Nanobody substitutions against a MoaD/ThiS family protein

The target is a MoaD/ThiS family protein from Clostridia: MQRVWVKVLFWEVEEELRGGTWLTVPAGATLADLFHVMVGRYPRFAAAVEGNPRLVLAMVDGVVRPDLRYKLAPDVRVVFYPALAGG

Starting nanobody, numbered sequentially along the chain: QVQLQESGGGLVQPGGSLRLSCAASGSISEFNLLGWYRQTPGNQRELVATIPRLGIPTYADSLKGRFTISRENAENTVYLQMNSLKPEDTAIYYCKYSAFETINDFEFYWGQGTQVTVSS

This is the structural model for those sequences.
Amino acid sequence: MQRVWVKVLFWEVEEELRGGTWLTVPAGATLADLFHVMVGRYPRFAAAVEGNPRLVLAMVDGVVRPDLRYKLAPDVRVVFYPALAGG
Amino acid sequence: QVQLQESGGGLVQPGGSLRLSCAASGSISEFNLLGWYRQTPGNQRELVATIPRLGIPTYADSLKGRFTISRENAENTVYLQMNSLKPEDTAIYYCKYSAFETINDFEFYWGQGTQVTVSS
């Protein structure tokens, strides 16, 4: 098990996800694995990402990672956000 | 596309046990989330438990200790072991599958539901 810090932008979600929180995930977990842990644990987050589907984007330690299969190292800081719409 | 087939529901006496199964088939992502939800008439579906492929399961706080979720990744099958059943557990139980269909496009599917009835 390893811990990662995670924050969410733009979606209407639980307060701790807006401010950022530490979560524990298995060693070798990817961004997709982390996202699924969050969907399973946070009902408001689940409703938000399911209610108005958009492409999911992520930054790891401030760097955009376009492929959510990117493997996470311990103690990284992750931000999930939807692809911005022009309209 | 993903199809979900639930089984294992039925009628049971209070204090009894049931094991629900849900098999996911079709275009299954290597990285996915499986879960169980339940619904009574006139109410929203409520979380029972979820289990990500590599992760630790999550349970609704009100159901801790009586229900156990598990999964078999080789067959993309999720189970719900329900022990010490009470009449309040009477509901339709739904399997849910969530995954990214492409790299970043998030998707989810519901099963048709299986009835659990706890009554004398």

All structures and binding changes here are computed predictions, not laboratory measurements.

1. Would changing the binder's isoleucine 56 to valine and phenylalanine 108 to tyrosine hurt binding? Result: Yes, it is predicted to hurt, so the starting design remains the parent sequence, the best so far. In CDR2, the shorter valine nearly loses target Met1, while either ring at CDR3 position 108 rests on target Glu50. Neither substitution can be blamed alone.

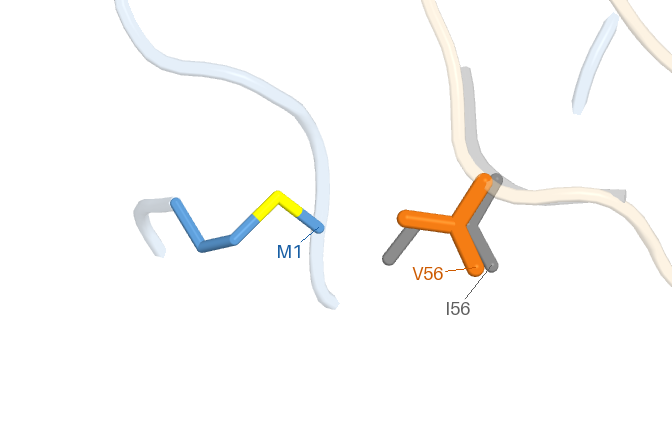
Isoleucine 56 to valine near target Met1, with the old side chain gray, the new one orange and the target blue. Dashes in these pictures mark polar contacts in a single prediction; only those that persist from model to model count as bonds in the text.

2. A colleague thinks phenylalanine 100 to glutamine with phenylalanine 108 to leucine weakens binding. Is that so? Result: Yes, the prediction agrees, and both are dropped. In CDR3, Gln100 keeps target Phe35, Val56 and Leu68 but loses Ala32, and Leu108 only grazes target Glu50. A polar amide may suit that greasy pocket poorly.

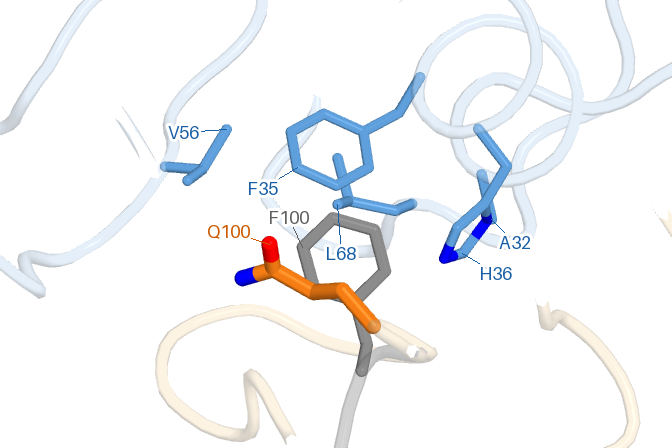
Phenylalanine 100 to glutamine among target Ala32, Phe35, His36, Val56 and Leu68.

3. Does the nanobody bind better with aspartate 105 to tyrosine and phenylalanine 106 to tyrosine? Result: Yes, predicted binding improves, and both enter the parent sequence. In CDR3, Tyr105 lies against target Arg54 and Leu55, where aspartate hardly reached Leu55. Tyr106 trades target Val39 for His36 and adds a backbone hydrogen bond to Arg54. Broader packing and backbone pairing may both help.

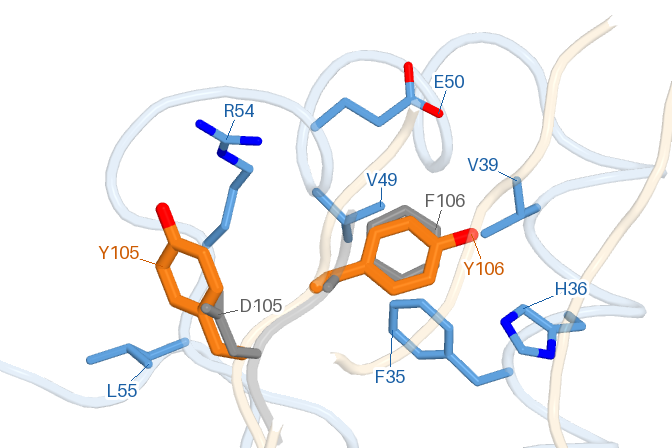
Aspartate 105 to tyrosine and phenylalanine 106 to tyrosine beside target Phe35, His36, Arg54 and Leu55.

4. True or false: lysine 96 to isoleucine with asparagine 104 to methionine leaves binding about equal? Result: False; predicted binding is far worse, and both are discarded. In the parent's CDR3, Lys96 forms a salt bridge with target Glu50, and Asn104 hydrogen-bonds to the backbone of target Val56 and Pro66. Nonpolar side chains presumably cannot replace these links, though the variant cannot be placed reliably.

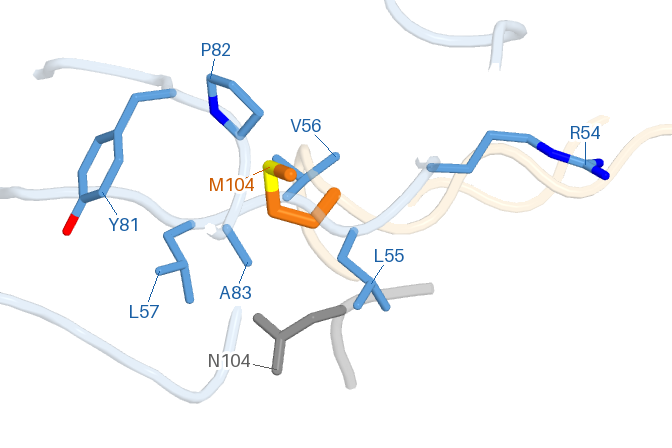
Asparagine 104 to methionine, overlaid on the earlier pose near target Leu55, Val56 and Leu57.

5. Would proline 52 to leucine and tyrosine 105 to glutamate hurt binding? Result: Yes, a large loss is predicted, and the parent sequence stands. Leu52 gains packing on target Pro26, His36 and Val37, but its CDR2 neighbors lose contacts. Glu105 gives up target Arg54 despite their opposite charges, suggesting that a ring serves better here.

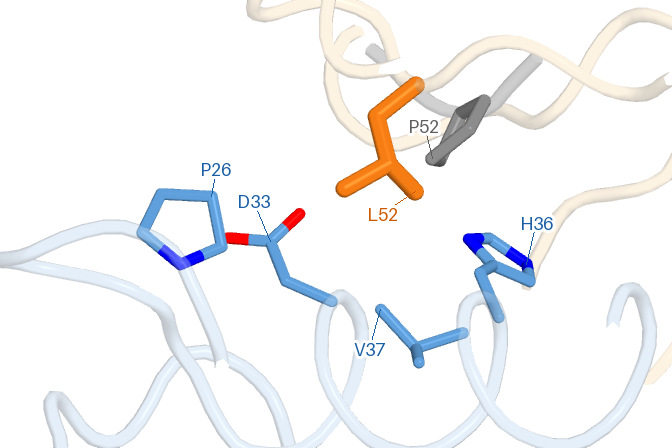
Proline 52 to leucine near target Pro26, Asp33, His36 and Val37.

6. Is it true that threonine 50 to leucine with phenylalanine 100 to tryptophan binds more poorly? Result: Yes, far more poorly by prediction, so neither stays. In CDR2, Leu50 only skims target Gly40, which threonine packed against. Trp100 keeps the same pocket partners, so the contacts do not explain so large a drop.

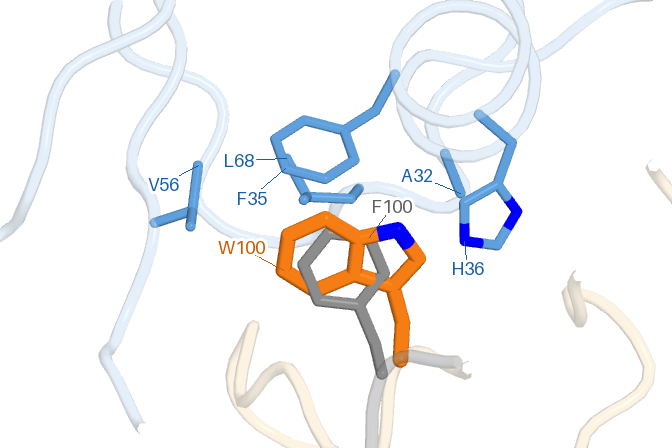
Phenylalanine 100 to tryptophan among target Ala32, Phe35, Val56 and Leu68.

7. Does binding improve with phenylalanine 100 to leucine and isoleucine 103 to lysine? Result: No, it is predicted to be about the same, and the parent sequence is retained. Leu100 loses target Ala32 but still offers a hydrophobic surface to Phe35, Val56 and Leu68, while Lys103 in CDR3 leaves target Asp67. New hydrogen bonds to target His36 and Gly40 may compensate.

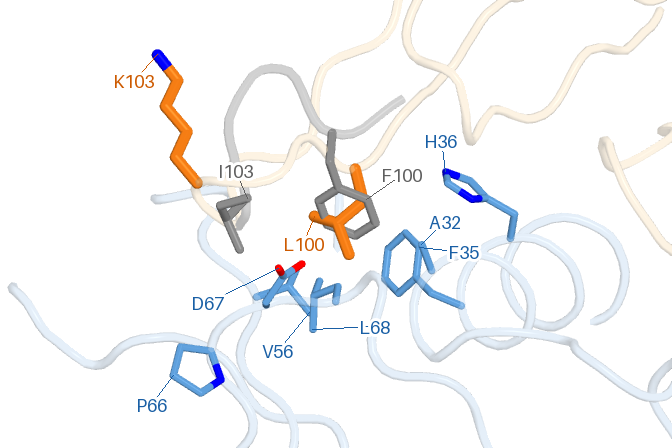
Phenylalanine 100 to leucine and isoleucine 103 to lysine near target Phe35, Val56, Asp67 and Leu68.

8. True or false: threonine 50 to aspartate with tyrosine 105 to asparagine matches the parent sequence? Result: False; modelled binding is worse, and both are dropped. Asp50 scarcely meets target Gly40, and Asn105 keeps target Leu55 but loses Arg54. As in step 5, a smaller polar side chain seems unable to cover what tyrosine does.

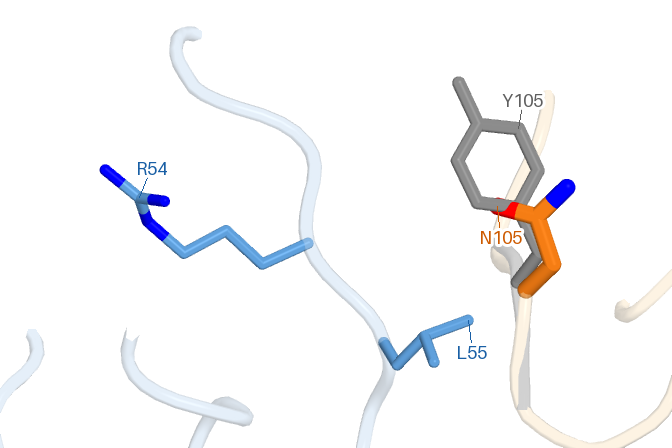
Tyrosine 105 to asparagine beside target Arg54 and Leu55.

9. Would leucine 33 to aspartate and phenylalanine 100 to tyrosine hurt binding? Result: Yes, they are predicted to hurt greatly, and neither is kept. In CDR1, Asp33 retains target His36 but loses Val39, while Tyr100 preserves the pocket contacts. Placing a charge or a hydroxyl against nonpolar surface could each be costly.

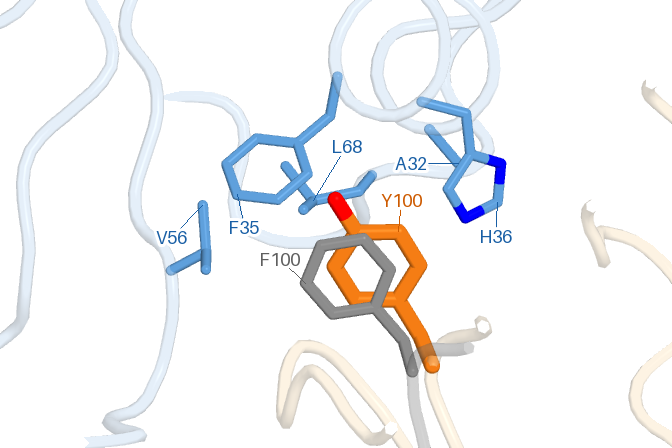
Phenylalanine 100 to tyrosine among target Ala32, Phe35, Val56 and Leu68.

10. A colleague expects weaker binding from leucine 33 to proline with isoleucine 103 to glutamate. Does the prediction agree? Result: Yes, binding is computed to be far weaker, and both are discarded. No dependable pose emerges. Proline may distort the backbone where Leu33 met target His36 and Val39, and Glu103 may repel target Asp67.

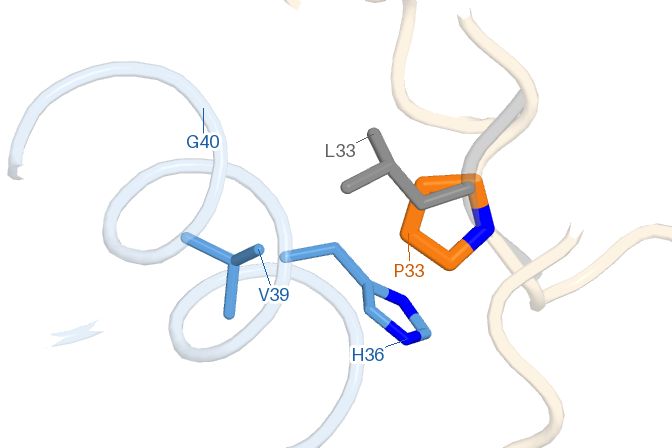
Leucine 33 to proline, overlaid on the earlier pose near target His36, Val39 and Gly40.

11. Does the nanobody bind better with threonine 58 to aspartate and asparagine 104 to glycine? Result: No, expected binding is comparable, so the parent sequence stands. In CDR2, Asp58 exchanges packing on target Gly40 for a salt bridge with Arg41. Gly104 keeps the backbone pairing with target Val56 but lacks asparagine's side-chain hydrogen bonds. Gain and loss may cancel.

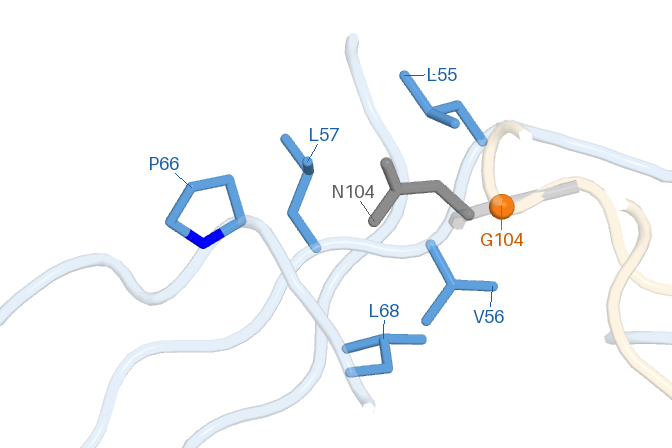
Asparagine 104 to glycine near target Leu55, Val56 and Pro66.

12. True or false: lysine 96 to methionine with tyrosine 106 to phenylalanine leaves binding about equal? Result: False; predicted binding is worse, and neither stays. Uncharged Met96 forfeits the salt bridge to target Glu50. Phe106 gains target Val39 but loses Glu50 and the backbone bond to Arg54. Extra hydrophobic packing apparently fails to offset these losses.

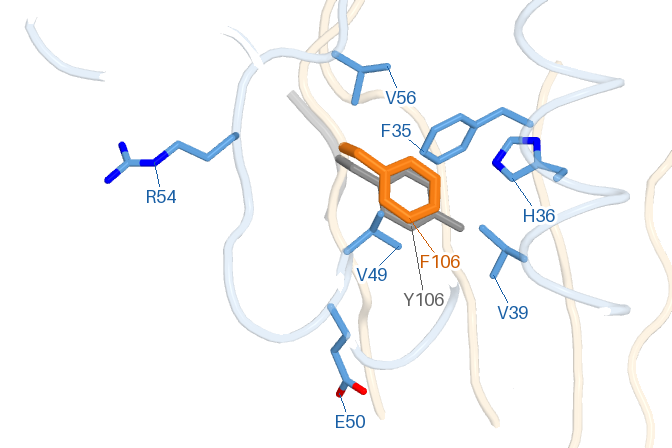
Tyrosine 106 to phenylalanine among target Phe35, Val39, Glu50 and Arg54.

13. Would phenylalanine 31 to isoleucine and threonine 58 to asparagine hurt binding? Result: No, they are predicted to help, and both join the parent sequence. In CDR1, Ile31 keeps target Ala32 but sheds Thr30, Asp33 and Arg69. Asn58 sits on target Gly40 as threonine did, and binder Phe108 picks up target Arg54. These contacts do not clearly explain the gain.

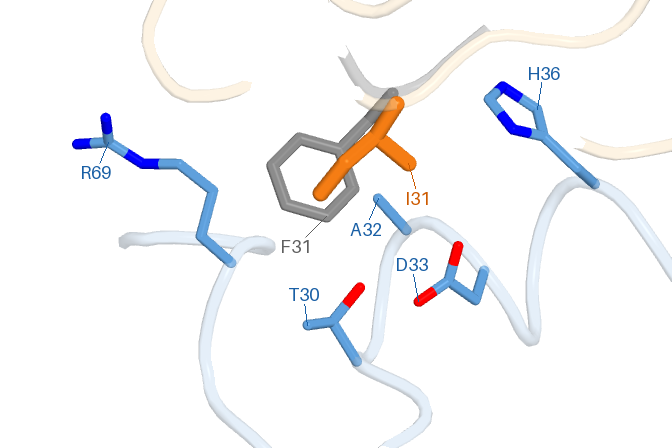
Phenylalanine 31 to isoleucine near target Thr30, Ala32, Asp33 and Arg69.

14. Is it true that leucine 54 to glycine with isoleucine 103 to leucine binds more poorly? Result: Yes, that is the prediction, and both are dropped. Gly54 removes CDR2 packing on target Pro26, Ala29 and Asp33, and binder Arg53 loses its salt bridge to that aspartate. Leu103 keeps target Asp67 and adds a backbone bond to Leu68, making glycine the likelier cause.

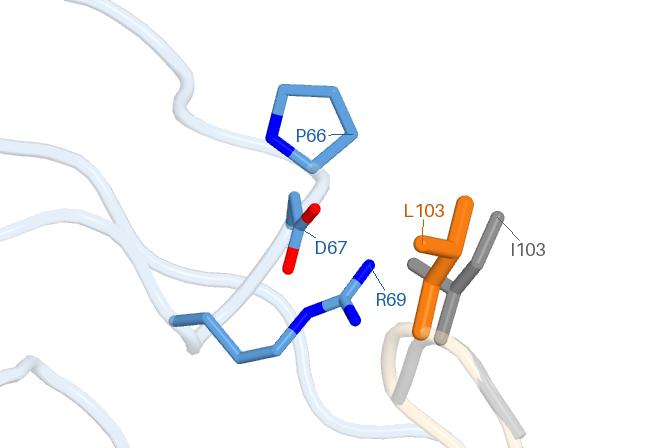
Isoleucine 103 to leucine near target Pro66, Asp67 and Arg69.

15. Does binding improve with alanine 99 to asparagine and isoleucine 103 to tryptophan? Result: No, it is predicted to be far worse, and the parent sequence stands. Either residue at CDR3 position 99 merely brushes target His36. Trp103 leaves target Asp67, and binder Tyr106 and Phe108 lose their links to target Arg54. The bulky ring may displace the loop.

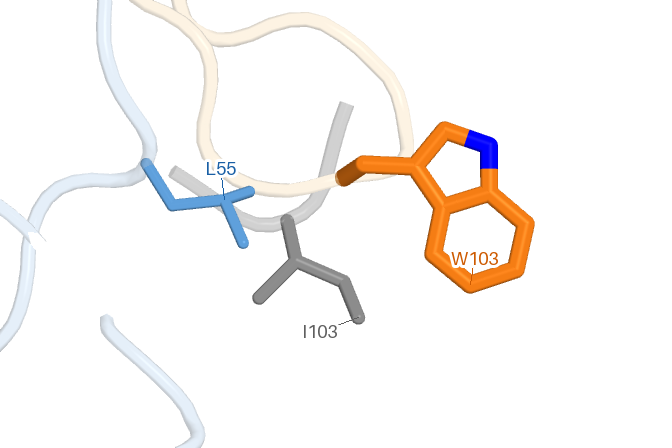
Isoleucine 103 to tryptophan near target Leu55, with the old binder overlaid on the new pose.

16. True or false: arginine 53 to lysine with leucine 54 to tyrosine matches the parent sequence? Result: False; computed binding is far worse, and neither is kept. Though still positive, Lys53 does not maintain the salt bridge to target Asp33, perhaps lacking arginine's reach. Tyr54 loses target Ala29 and only grazes Pro26 and Asp33.

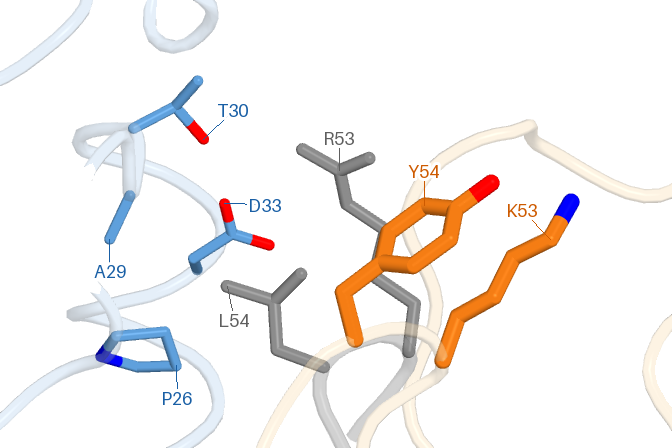
Arginine 53 to lysine and leucine 54 to tyrosine near target Pro26, Ala29 and Asp33.

17. Would asparagine 32 to glutamate and phenylalanine 100 to leucine hurt binding? Result: Yes, a large loss is predicted, with no trustworthy pose, and both are discarded. In CDR1, Asn32 hardly met target His36. Leu100 was tolerated in a different sequence at step 7, so suspicion falls on Glu32, whose charge might clash with target Asp33.

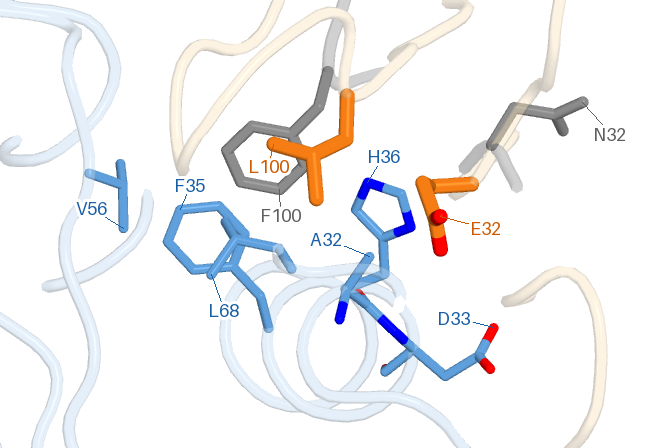
Asparagine 32 to glutamate and phenylalanine 100 to leucine, overlaid on the earlier pose near target Asp33, Phe35 and His36.

18. A colleague thinks proline 52 to threonine with phenylalanine 108 to tryptophan weakens binding. Is that so? Result: No, predicted binding is stronger, and both enter the parent sequence. Thr52 settles against target His36 and Val37, which proline only skimmed, and binder Ile56 also reaches that valine. Trp108 keeps target Glu50 and Arg54, possibly covering them more fully. Either substitution could be responsible.

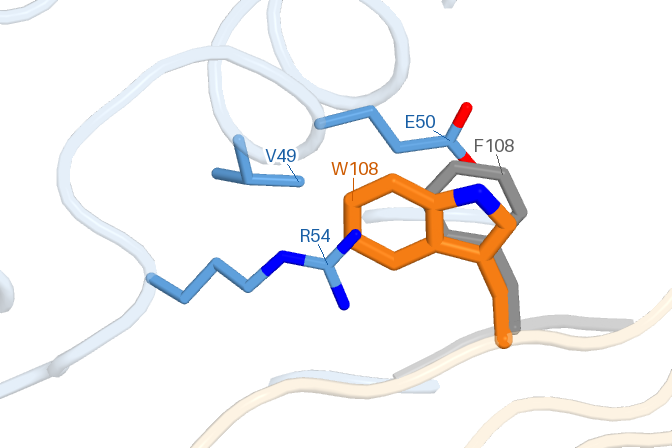
Phenylalanine 108 to tryptophan beside target Val49, Glu50 and Arg54.

19. Does the nanobody bind better with leucine 33 to tyrosine and leucine 54 to phenylalanine? Result: No, modelled binding is worse, and neither stays. Both rings preserve the leucines' contacts, and Tyr33 adds target Gly40. However, binder Thr52 and Ile56 lose the packing gained in step 18, suggesting that the added bulk props CDR2 away from the target helix.

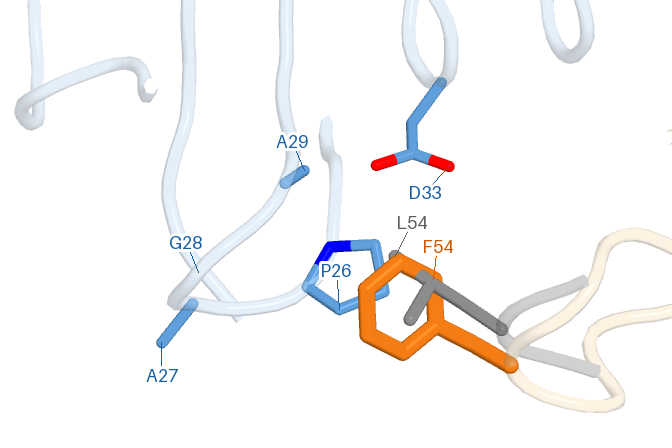
Leucine 54 to phenylalanine near target Pro26, Ala29 and Asp33.

The best design combines steps 3, 13 and 18 and is predicted to bind far better than the start, with a confidently modelled interface: QVQLQESGGGLVQPGGSLRLSCAASGSISEINLLGWYRQTPGNQRELVATITRLGIPNYADSLKGRFTISRENAENTVYLQMNSLKPEDTAIYYCKYSAFETINYYEWYWGQGTQVTVSS

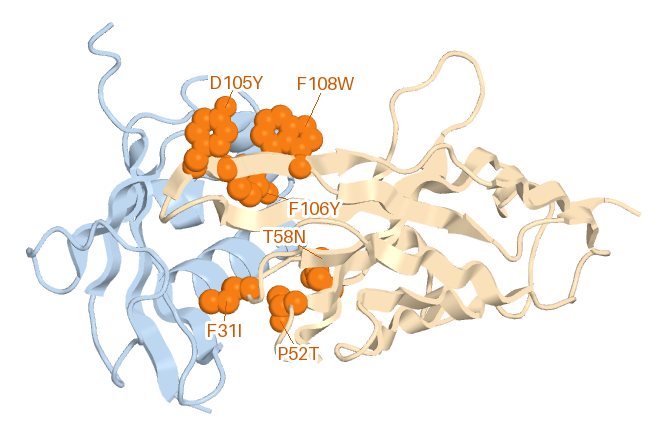
The final complex, with the target pale blue, the binder pale orange and the side chains that differ from the start as orange spheres.

What does this target want from a binder? Substitutions come in pairs, so individual preferences are inferences. In CDR3, the predictions favor phenylalanine, or possibly leucine, at 100 against target Phe35, Val56 and Leu68. They favor aromatic Tyr105, Tyr106 and Trp108 around target Val49, Glu50, Arg54 and Leu55, with Lys96 bridging to target Glu50. The backbones of binder 104 and 106 pair with target Val56 and Arg54.

Along the target helix from Ala32 to Arg41, the predictions favor binder Arg53 opposite target Asp33, supported by moderately sized binder side chains: nonpolar Ile31, Leu33, Leu54 and Ile56, and neutral polar Thr50, Thr52 and Asn58. They disfavor breaking either salt bridge, removing the ring at binder 105, acids at 32 or 33, polar groups at 100, and extra aromatic bulk at 33, 54, 100 or 103.